The target is flagellin N-methylase from Archaea, or possibly one domain of it.

Target sequence: MRRKDSTEVLLAKLRDDLRAARGLSTERLAAQIQEIGFQCLRCGDCCTGEDNSVVVFPFEIRRILGATAMDWSDVVEPPQEGEWDSEGIFHTLEWRLKREDGSCKFYAKCNCKIYGSRPLLCSTYPFYLDSGALRCSECRGLGRKIRPGEAWKIAALLKRRCIIEIREAIALLERYEDFERGRPGKRGLCVVHDSEGEHRVITELHS

Starting nanobody, numbered sequentially along the chain: EVQLVESGGGVVQPGGSLRLSCVASRITVRDSLMAWYRQTPGNQRDWLATIYRSGSTDYADSVKGRFTVSRDNAKNTVYLQMNSLRPEDTALYYCRDLLETYWGQGTLVTVSS

In silico complex, binder last:
């Protein structure tokens, strides 16, 4: 059975969240960021480690493709989490920035190869919003003095990121078609659902 | 509700030592990113030291070698050991949980001769 009623409730909530996000004060966020302090030390901690997966939206992927002349499959991958349908196909939500050997593919020798084209998540790290409240992830750069202009830049990106994340979720849900759940398949076929539709890829060792 | 209570401030002569404490409630300091800041009148708070979830530490250049941040997870308490104190260390000292962005009330340290 489809969950159309629960989907419409979630869409209504996301539309309310979008209105609230557009009302966020960049000035207030910038003041909070300046009070905390932050400078990127280029230590690479956010780019390494087992759980540092980065969601990337289609427009961000295209920016990276343009900046690097790489193919889609070289830049992103499906997440490991998902659900099997009745035909044994694995369904996942949104793309993740590609990782190799437990680290971001684009990080090497204390350097991000796509620093100027980083996803919004990476450009605003360690800051995020939780129900409109500013929060921080662990980062060795926290506490270091930041110029007001830099704090403003991060705050503006964070507000833009929040708005975009909600809009991407709405677009995904409006296109999303549910499926019957089933057992794991023997093929490595995966479907990635994003804001632009369904994408079929082969990403697993299951074949 | 999260509360951070700093204590151990007071008046001390230059070259002296002082240990500040920050007792936390409703968060677990082991699982948090705990930091010390200080503030002089008319200025913004300056970051001093952080103790990470792993137990590793980091310091501002102005206090490196003189101040040591530590924690006692059983007491849910973070400490700042301040040695070789100088008159310019006179300030209101704050404990902060950076992951939850909470501030303590502050404890006053006066270094005077």
């Amino acid at each position: 059975m489809r969950r159309k009623d629960s989907t419409e409730v979630l869409l209504a909530k996301l539309r309310d969240d979008l209105r609230a996000a557009r009302g966020l004060s960049t000035e207030r966020l910038a003041a909070q960021i300046q009070e905390i302090g932050f400078q990127c030390l280029r230590c690479g901690d956010c780019c390494t480690g087992e759980d540092n997966s980065v969601v990337v939206f289609p427009f961000e992927i295209r920016r990276i493709l343009g900046a690097t002349a790489m193919d889609w499959s070289d830049v992103v991958e499906p997440p490991q989490e998902g659900e099997w349908d009745s035909e044994g196909i694995f369904h996942t939500l949104e793309w993740r920035l590609k990782r190799e050997d437990g680290s971001c593919k684009f990080y090497a020798k204390c350097n991000c190869k796509i620093y100027g084209s980083r996803p919004l998540l990476c450009s605003t790290y360690p800051f995020y919003l939780d129900s409109g409240a500013l929060r921080c992830s662990e980062c060795r750069g926290l506490g270091r003095k930041i110029r007001p202009g830099e704090a403003w830049k991060i705050a503006a990106l964070l507000k833009r990121r929040c708005i975009i994340e909600i809009r991407e979720a709405i677009a995904l849900l409006e296109r999303y078609e549910d499926f019957e759940r089933g057992r794991p398949g023997k093929r490595g076929l995966c479907v990635v659902h994003d804001s632009e539709g369904e994408h079929r890829v082969i990403t697993e060792l299951h074949s | 509700e999260v509360q951070l209570v700093e204590s151990g401030g007071g008046v001390v002569q230059p070259g002296g030592s002082l240990r500040l404490s920050c007792v936390a409630s409703r968060i677990t300091v082991r699982d948090s990113l705990m930091a010390w800041y200080r503030q002089t009148p008319g200025n913004q708070r300056d970051w001093l030291a952080t103790i990470y979830r792993s137990g590793s530490t980091d310091y501002a250049d102005s206090v490196k070698g003189r101040f040591t941040v530590s924690r006692d997870n059983a007491k849910n308490t973070v400490y700042l050991q301040m040695n070789s104190l100088r008159p310019e260390d006179t300030a209101l000292y704050y404990c902060r949980d950076l992951l939850e962005t909470y501030w303590g009330q502050g404890t006053l340290v006066t270094v005077s001769s």

All structures and binding effects described here are computed predictions, not measurements.

All told, the L33Q mutant is predicted to bind the target more strongly. In the binder's CDR1 loop, Leu33 rests against target Glu138. Gln33 keeps that contact, and its amide adds a hydrogen bond to the backbone of target Cys139, which a leucine side chain cannot make. Binder Leu99 also gains a backbone-to-backbone hydrogen bond with target Cys136 and a contact with Glu138. This becomes the working design.

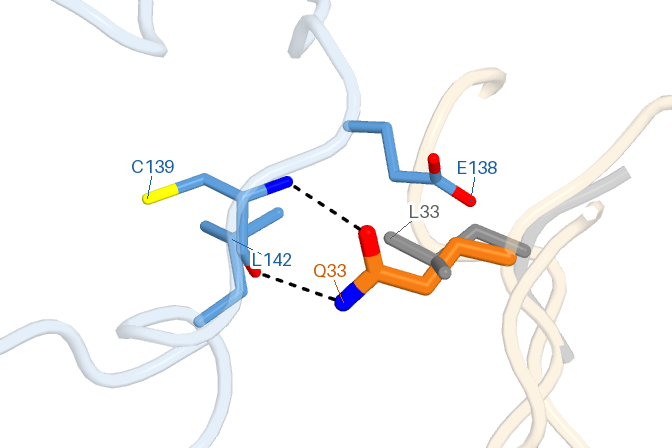
L33Q beside target Glu138, Cys139 and Leu142, with the old side chain gray, the new one orange and target residues blue. In every panel, a dashed line is a polar contact in that particular model; only those that persist from model to model count as bonds in the text.

With R53G, the binder is expected to grip the target worse. Arg53, in CDR2, lies against target Glu138, forms a salt bridge with it and hydrogen bonds to it through the binder backbone. Glycine keeps only the backbone bond, so the lost charge pairing and packing probably explain the cost. Arg53 stays.

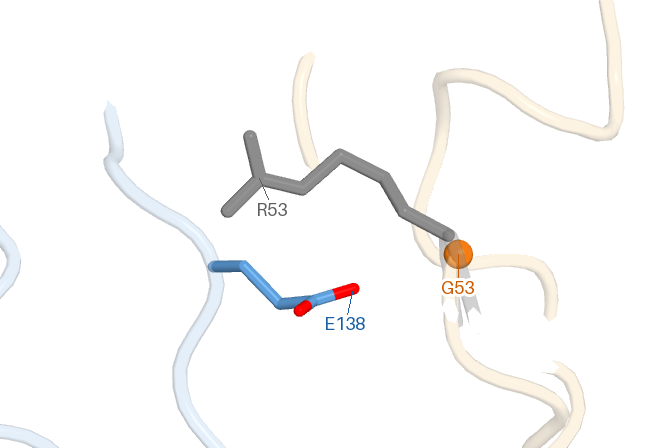
R53G beside target Glu138.

Predicted binding, given R53D+L98I, drops sharply. In the working design, Arg53 pairs with target Glu138, and Leu98 in CDR3 touches target Leu142. The mutant has no reliable placement, so its contacts cannot be read. Aspartate may repel Glu138, but neither mutation is tested alone, and both are discarded.

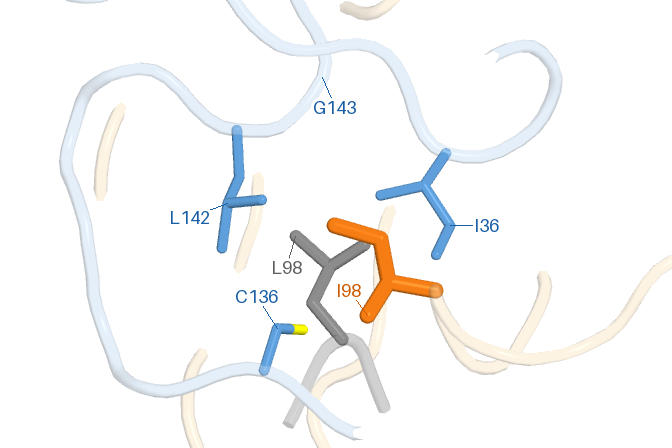
L98I among target Ile36, Cys136, Leu142 and Gly143.

The Q33R mutant is modelled as binding far more weakly, with no trustworthy docked structure. Binder Gln33 fits against target Glu138 and reaches the Cys139 backbone. Arginine might seem a natural partner for the glutamate, but it may be too long for this spot. Gln33 is retained.

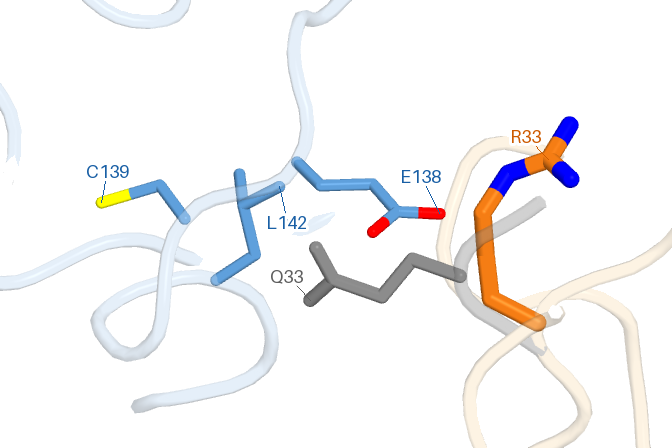
Q33R beside target Glu138, Cys139 and Leu142.

With R53N, the computed grip is much worse, and the binder's position becomes uncertain. Asparagine is polar but short and neutral, so it cannot replace the salt bridge from Arg53 to target Glu138. The working design is unchanged.

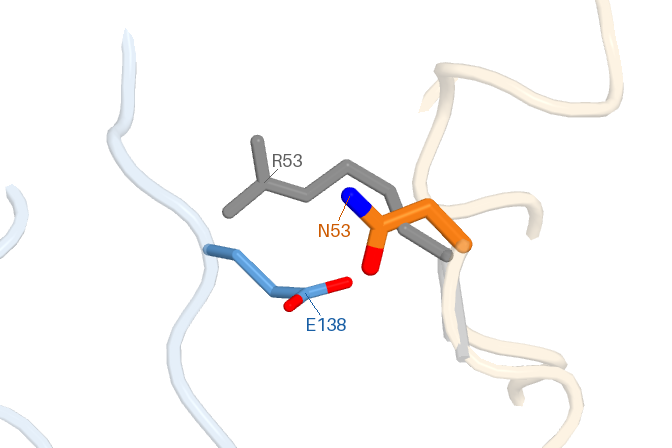
R53N laid onto the earlier design's pose, beside target Glu138.

Given R53Y, predicted binding falls steeply, again without a dependable complex. Tyrosine offers bulk and a hydroxyl but no positive charge, which suggests that size alone does not satisfy target Glu138. The contacts do not explain why glycine costs less. Binder Arg53 remains.

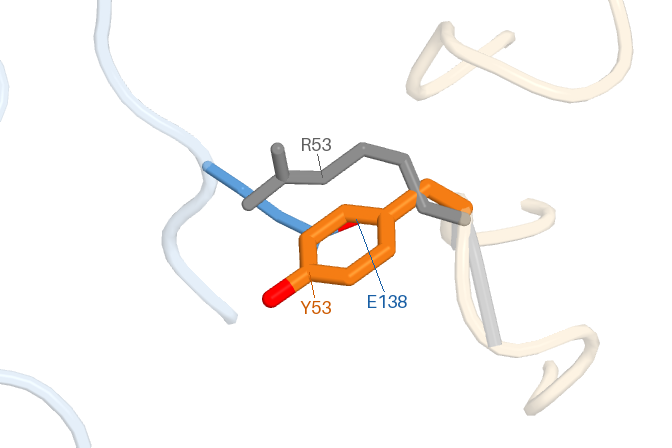
R53Y laid onto the earlier design's pose, beside target Glu138.

Overall, the Q33S mutant is predicted to bind much more weakly. Binder Ser33 hydrogen bonds to target Glu138 but gives up glutamine's packing there and its bond to the Cys139 backbone, probably for lack of reach. The losses spread: binder Arg53 loses its packing and backbone bond with Glu138, and binder Leu99 its backbone pairing with target Cys136. Gln33 stays.

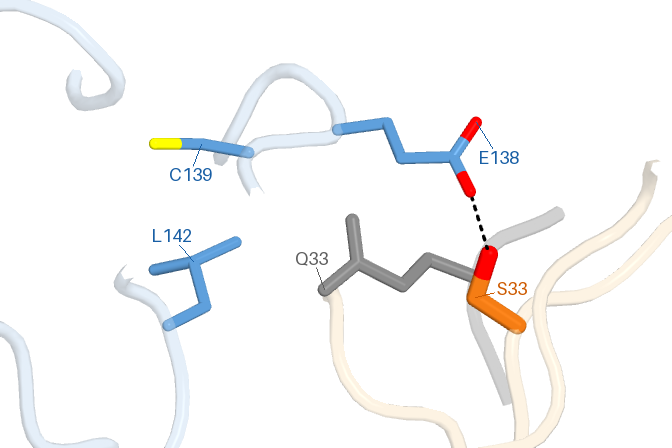
Q33S beside target Glu138, Cys139 and Leu142.

With D58Q, the binder is expected to hold the target far less well. Asp58, in CDR2, forms a salt bridge with target Arg144, which a neutral amide cannot reproduce. That loss is a plausible cause, although the mutant gives no credible arrangement to inspect. Asp58 is kept.

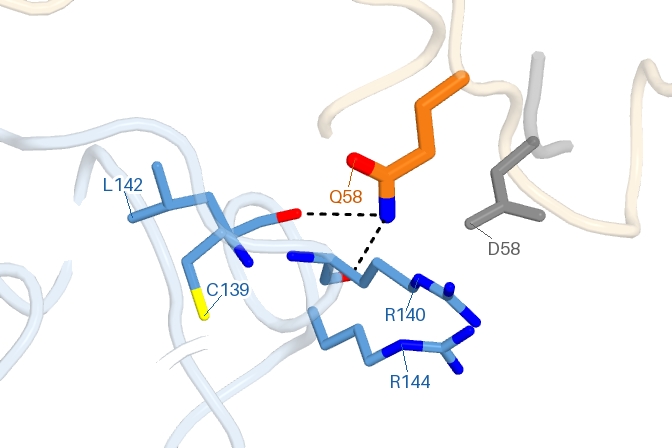
D58Q near target Cys139, Arg140, Leu142 and Arg144.

Computed binding, given Y52F, rises. At this CDR2 position, both rings lie against target Glu138 and Arg140, so the contacts do not explain the gain. Removing the hydroxyl may lower the cost of shielding the ring from water. Phe52 joins the working design.

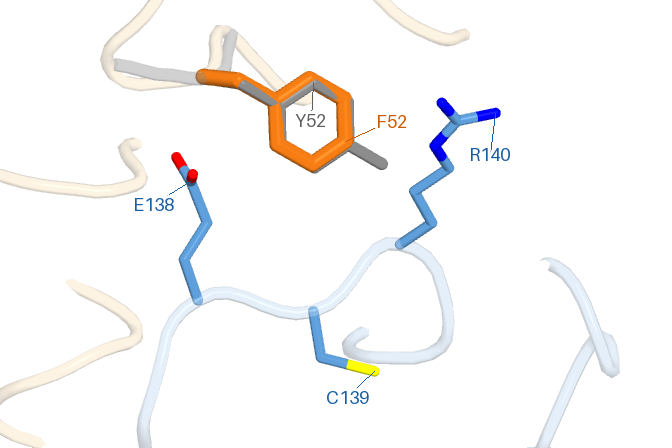
Y52F beside target Glu138, Cys139 and Arg140.

The Q33M mutant binds more weakly in the prediction. Binder Met33 touches target Glu138 and Leu142 but lacks glutamine's hydrogen bond to the Cys139 backbone. Elsewhere, binder Tyr37 loses its bond to the target Ile36 backbone, binder Arg45 its salt bridge with target Glu35, and binder Leu98 its contact with Leu142. Methionine is close to glutamine in size, so the amide itself seems to matter. Gln33 is retained.

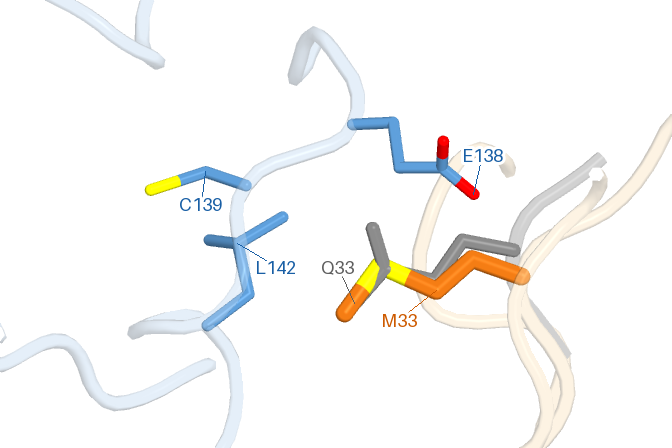
Q33M beside target Glu138, Cys139 and Leu142.

With R30S+T101N, the binder is predicted to grip the target better. Position 30 in CDR1 makes no lasting target contact before or after. In CDR3, Thr101 hydrogen bonds to the backbone of target Leu134, whereas Asn101 bonds to target Glu35. Binder Gln33 gains contact with target Leu142, and binder Arg96 a bond to the Glu35 backbone.

In the framework, Tyr37 moves its hydrogen bond from the backbone of target Ile36 to that of Gly143, while binder Arg45 loses its salt bridge with Glu35 and binder Trp47 its contact with Gly143. Neither mutation can be credited alone, and both are carried forward.

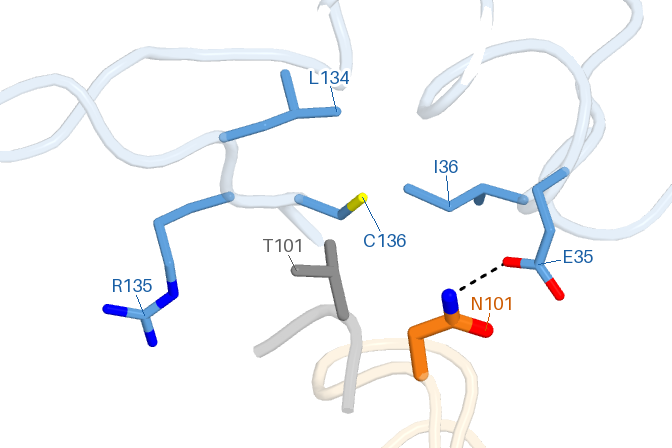
T101N among target Glu35, Ile36, Leu134, Arg135 and Cys136.

Modelled binding, given N101R, drops. Binder Asn101 hydrogen bonds to target Glu35, while Arg101 instead leans on Gln32 and Ile36 of the same helix without forming a salt bridge. A small polar side chain appears to suit this position better, and Asn101 stays.

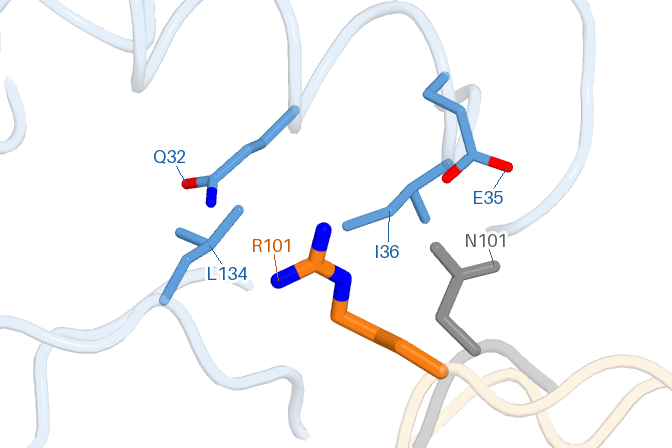
N101R near target Gln32, Glu35, Ile36 and Leu134.

All told, the R96W mutant is predicted to bind more strongly. Arg96, in CDR3, forms a salt bridge with target Glu35, touches Ile36 and hydrogen bonds to the backbones of both. Tryptophan gives up those polar links and lies against both residues.

Binder Tyr37 switches its hydrogen bond from target Gly143 back to Ile36 and also nestles against it, and binder Trp47 regains Gly143. Binder Gln33 loses target Leu142, and binder Asn101 its bond to Glu35. A broad ring covering the helix may be worth more than polar bonds that compete with water. Trp96 enters the working design.

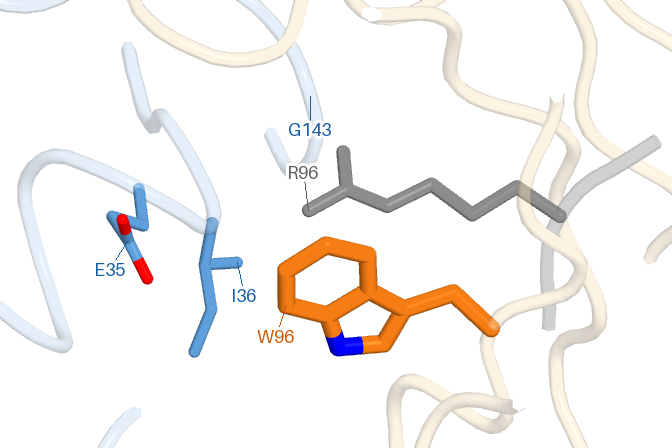
R96W beside target Glu35, Ile36 and Gly143.

With F52E+L98V, the expected grip is far worse. Binder Glu52 still touches target Arg140, but puts a negative charge near Glu138, where the ring used to rest. Binder Val98 keeps leucine's contact with target Leu142. Its neighbour Leu99 loses both packing and backbone pairing with target Cys136, bonding to Arg135 instead. New contacts from binder Arg45 to target Glu35 and binder Trp96 to Cys136 do not compensate. Repulsion and a shifted CDR3 could both contribute, and neither mutation is kept.

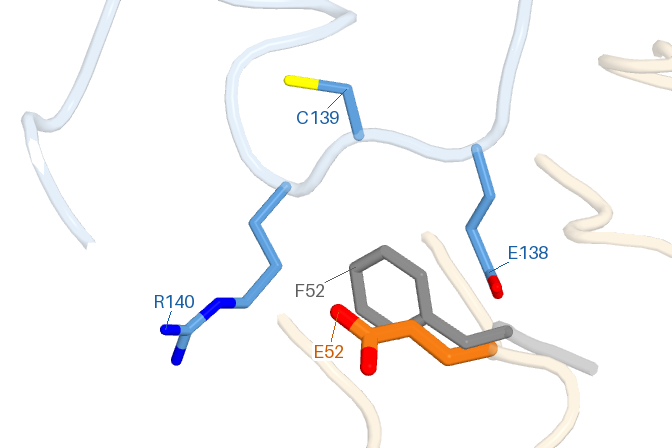
F52E beside target Glu138, Cys139 and Arg140.

Given F52I+L98E, predicted binding drops steeply, and the binder docks differently. Phe52's contacts with target Glu138 and Arg140 give way to Ile52 just grazing target Arg167. Binder Glu98 leaves target Leu142 for a salt bridge with Arg167, a contact with Ile164 and a bond from its own backbone to Arg160. Losing the ring, placing a charge beside Leu142, or both may disfavor the original site. Both mutations are discarded.

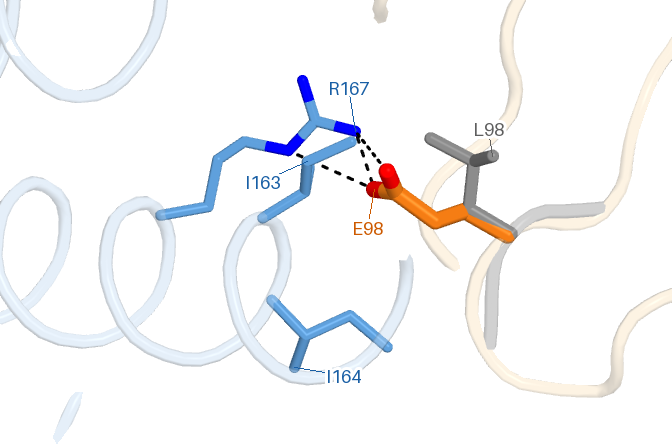
L98E near target Ile163, Ile164 and Arg167, with the old binder laid onto the new pose.

The F52Y mutant is computed to bind far more weakly. Binder Phe52 sits against target Glu138 and Arg140, but with the hydroxyl restored, no convincing complex emerges. The direction agrees with Y52F, though earlier designs dock with tyrosine, so the size of the penalty may depend on the intervening mutations. Phe52 stays.

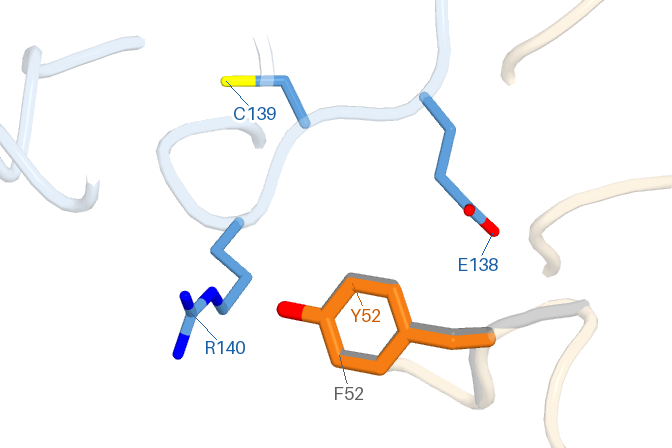
F52Y laid onto the earlier design's pose, beside target Glu138, Cys139 and Arg140.

The best design overall carries R30S+L33Q+Y52F+R96W+T101N. It is predicted to bind far better than the starting nanobody, with a confidently modelled interface.

Final sequence: EVQLVESGGGVVQPGGSLRLSCVASRITVSDSQMAWYRQTPGNQRDWLATIFRSGSTDYADSVKGRFTVSRDNAKNTVYLQMNSLRPEDTALYYCWDLLENYWGQGTLVTVSS

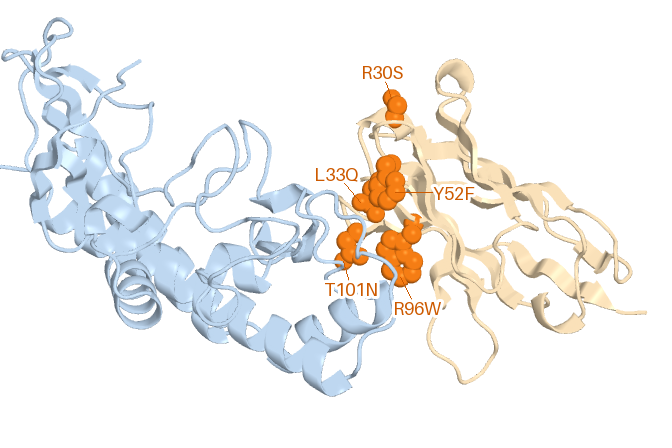
The final complex, with the target pale blue, the binder pale orange and side chains that differ from the start as orange spheres.

Along the target loop from Glu138 to Lys145, the predictions favor a binder with Gln33 to reach the Cys139 backbone, Phe52 as a nonpolar ring against Glu138 and Arg140, and complementary charges: Arg53 for target Glu138 and Asp58 for target Arg144. At the target's Glu35 and Ile36, they favor a large aromatic at binder position 96, with a small polar residue nearby at 101.

Other modelled contacts are not probed individually. In CDR3, Leu98, Leu99 and Glu100 meet target Leu142, Cys136 and Arg135, respectively. In the framework, Tyr37, Arg45, Asp46 and Trp47 meet target Ile36, Glu35, Lys145 and Gly143.

The predictions disfavor removing the charge at binder position 53 or 58, a short, nonpolar or positive side chain at 33, tyrosine at 52 and arginine at 101. Acidic residues at 52, 53 or 98 also look unfavorable, though that evidence comes only from paired mutations.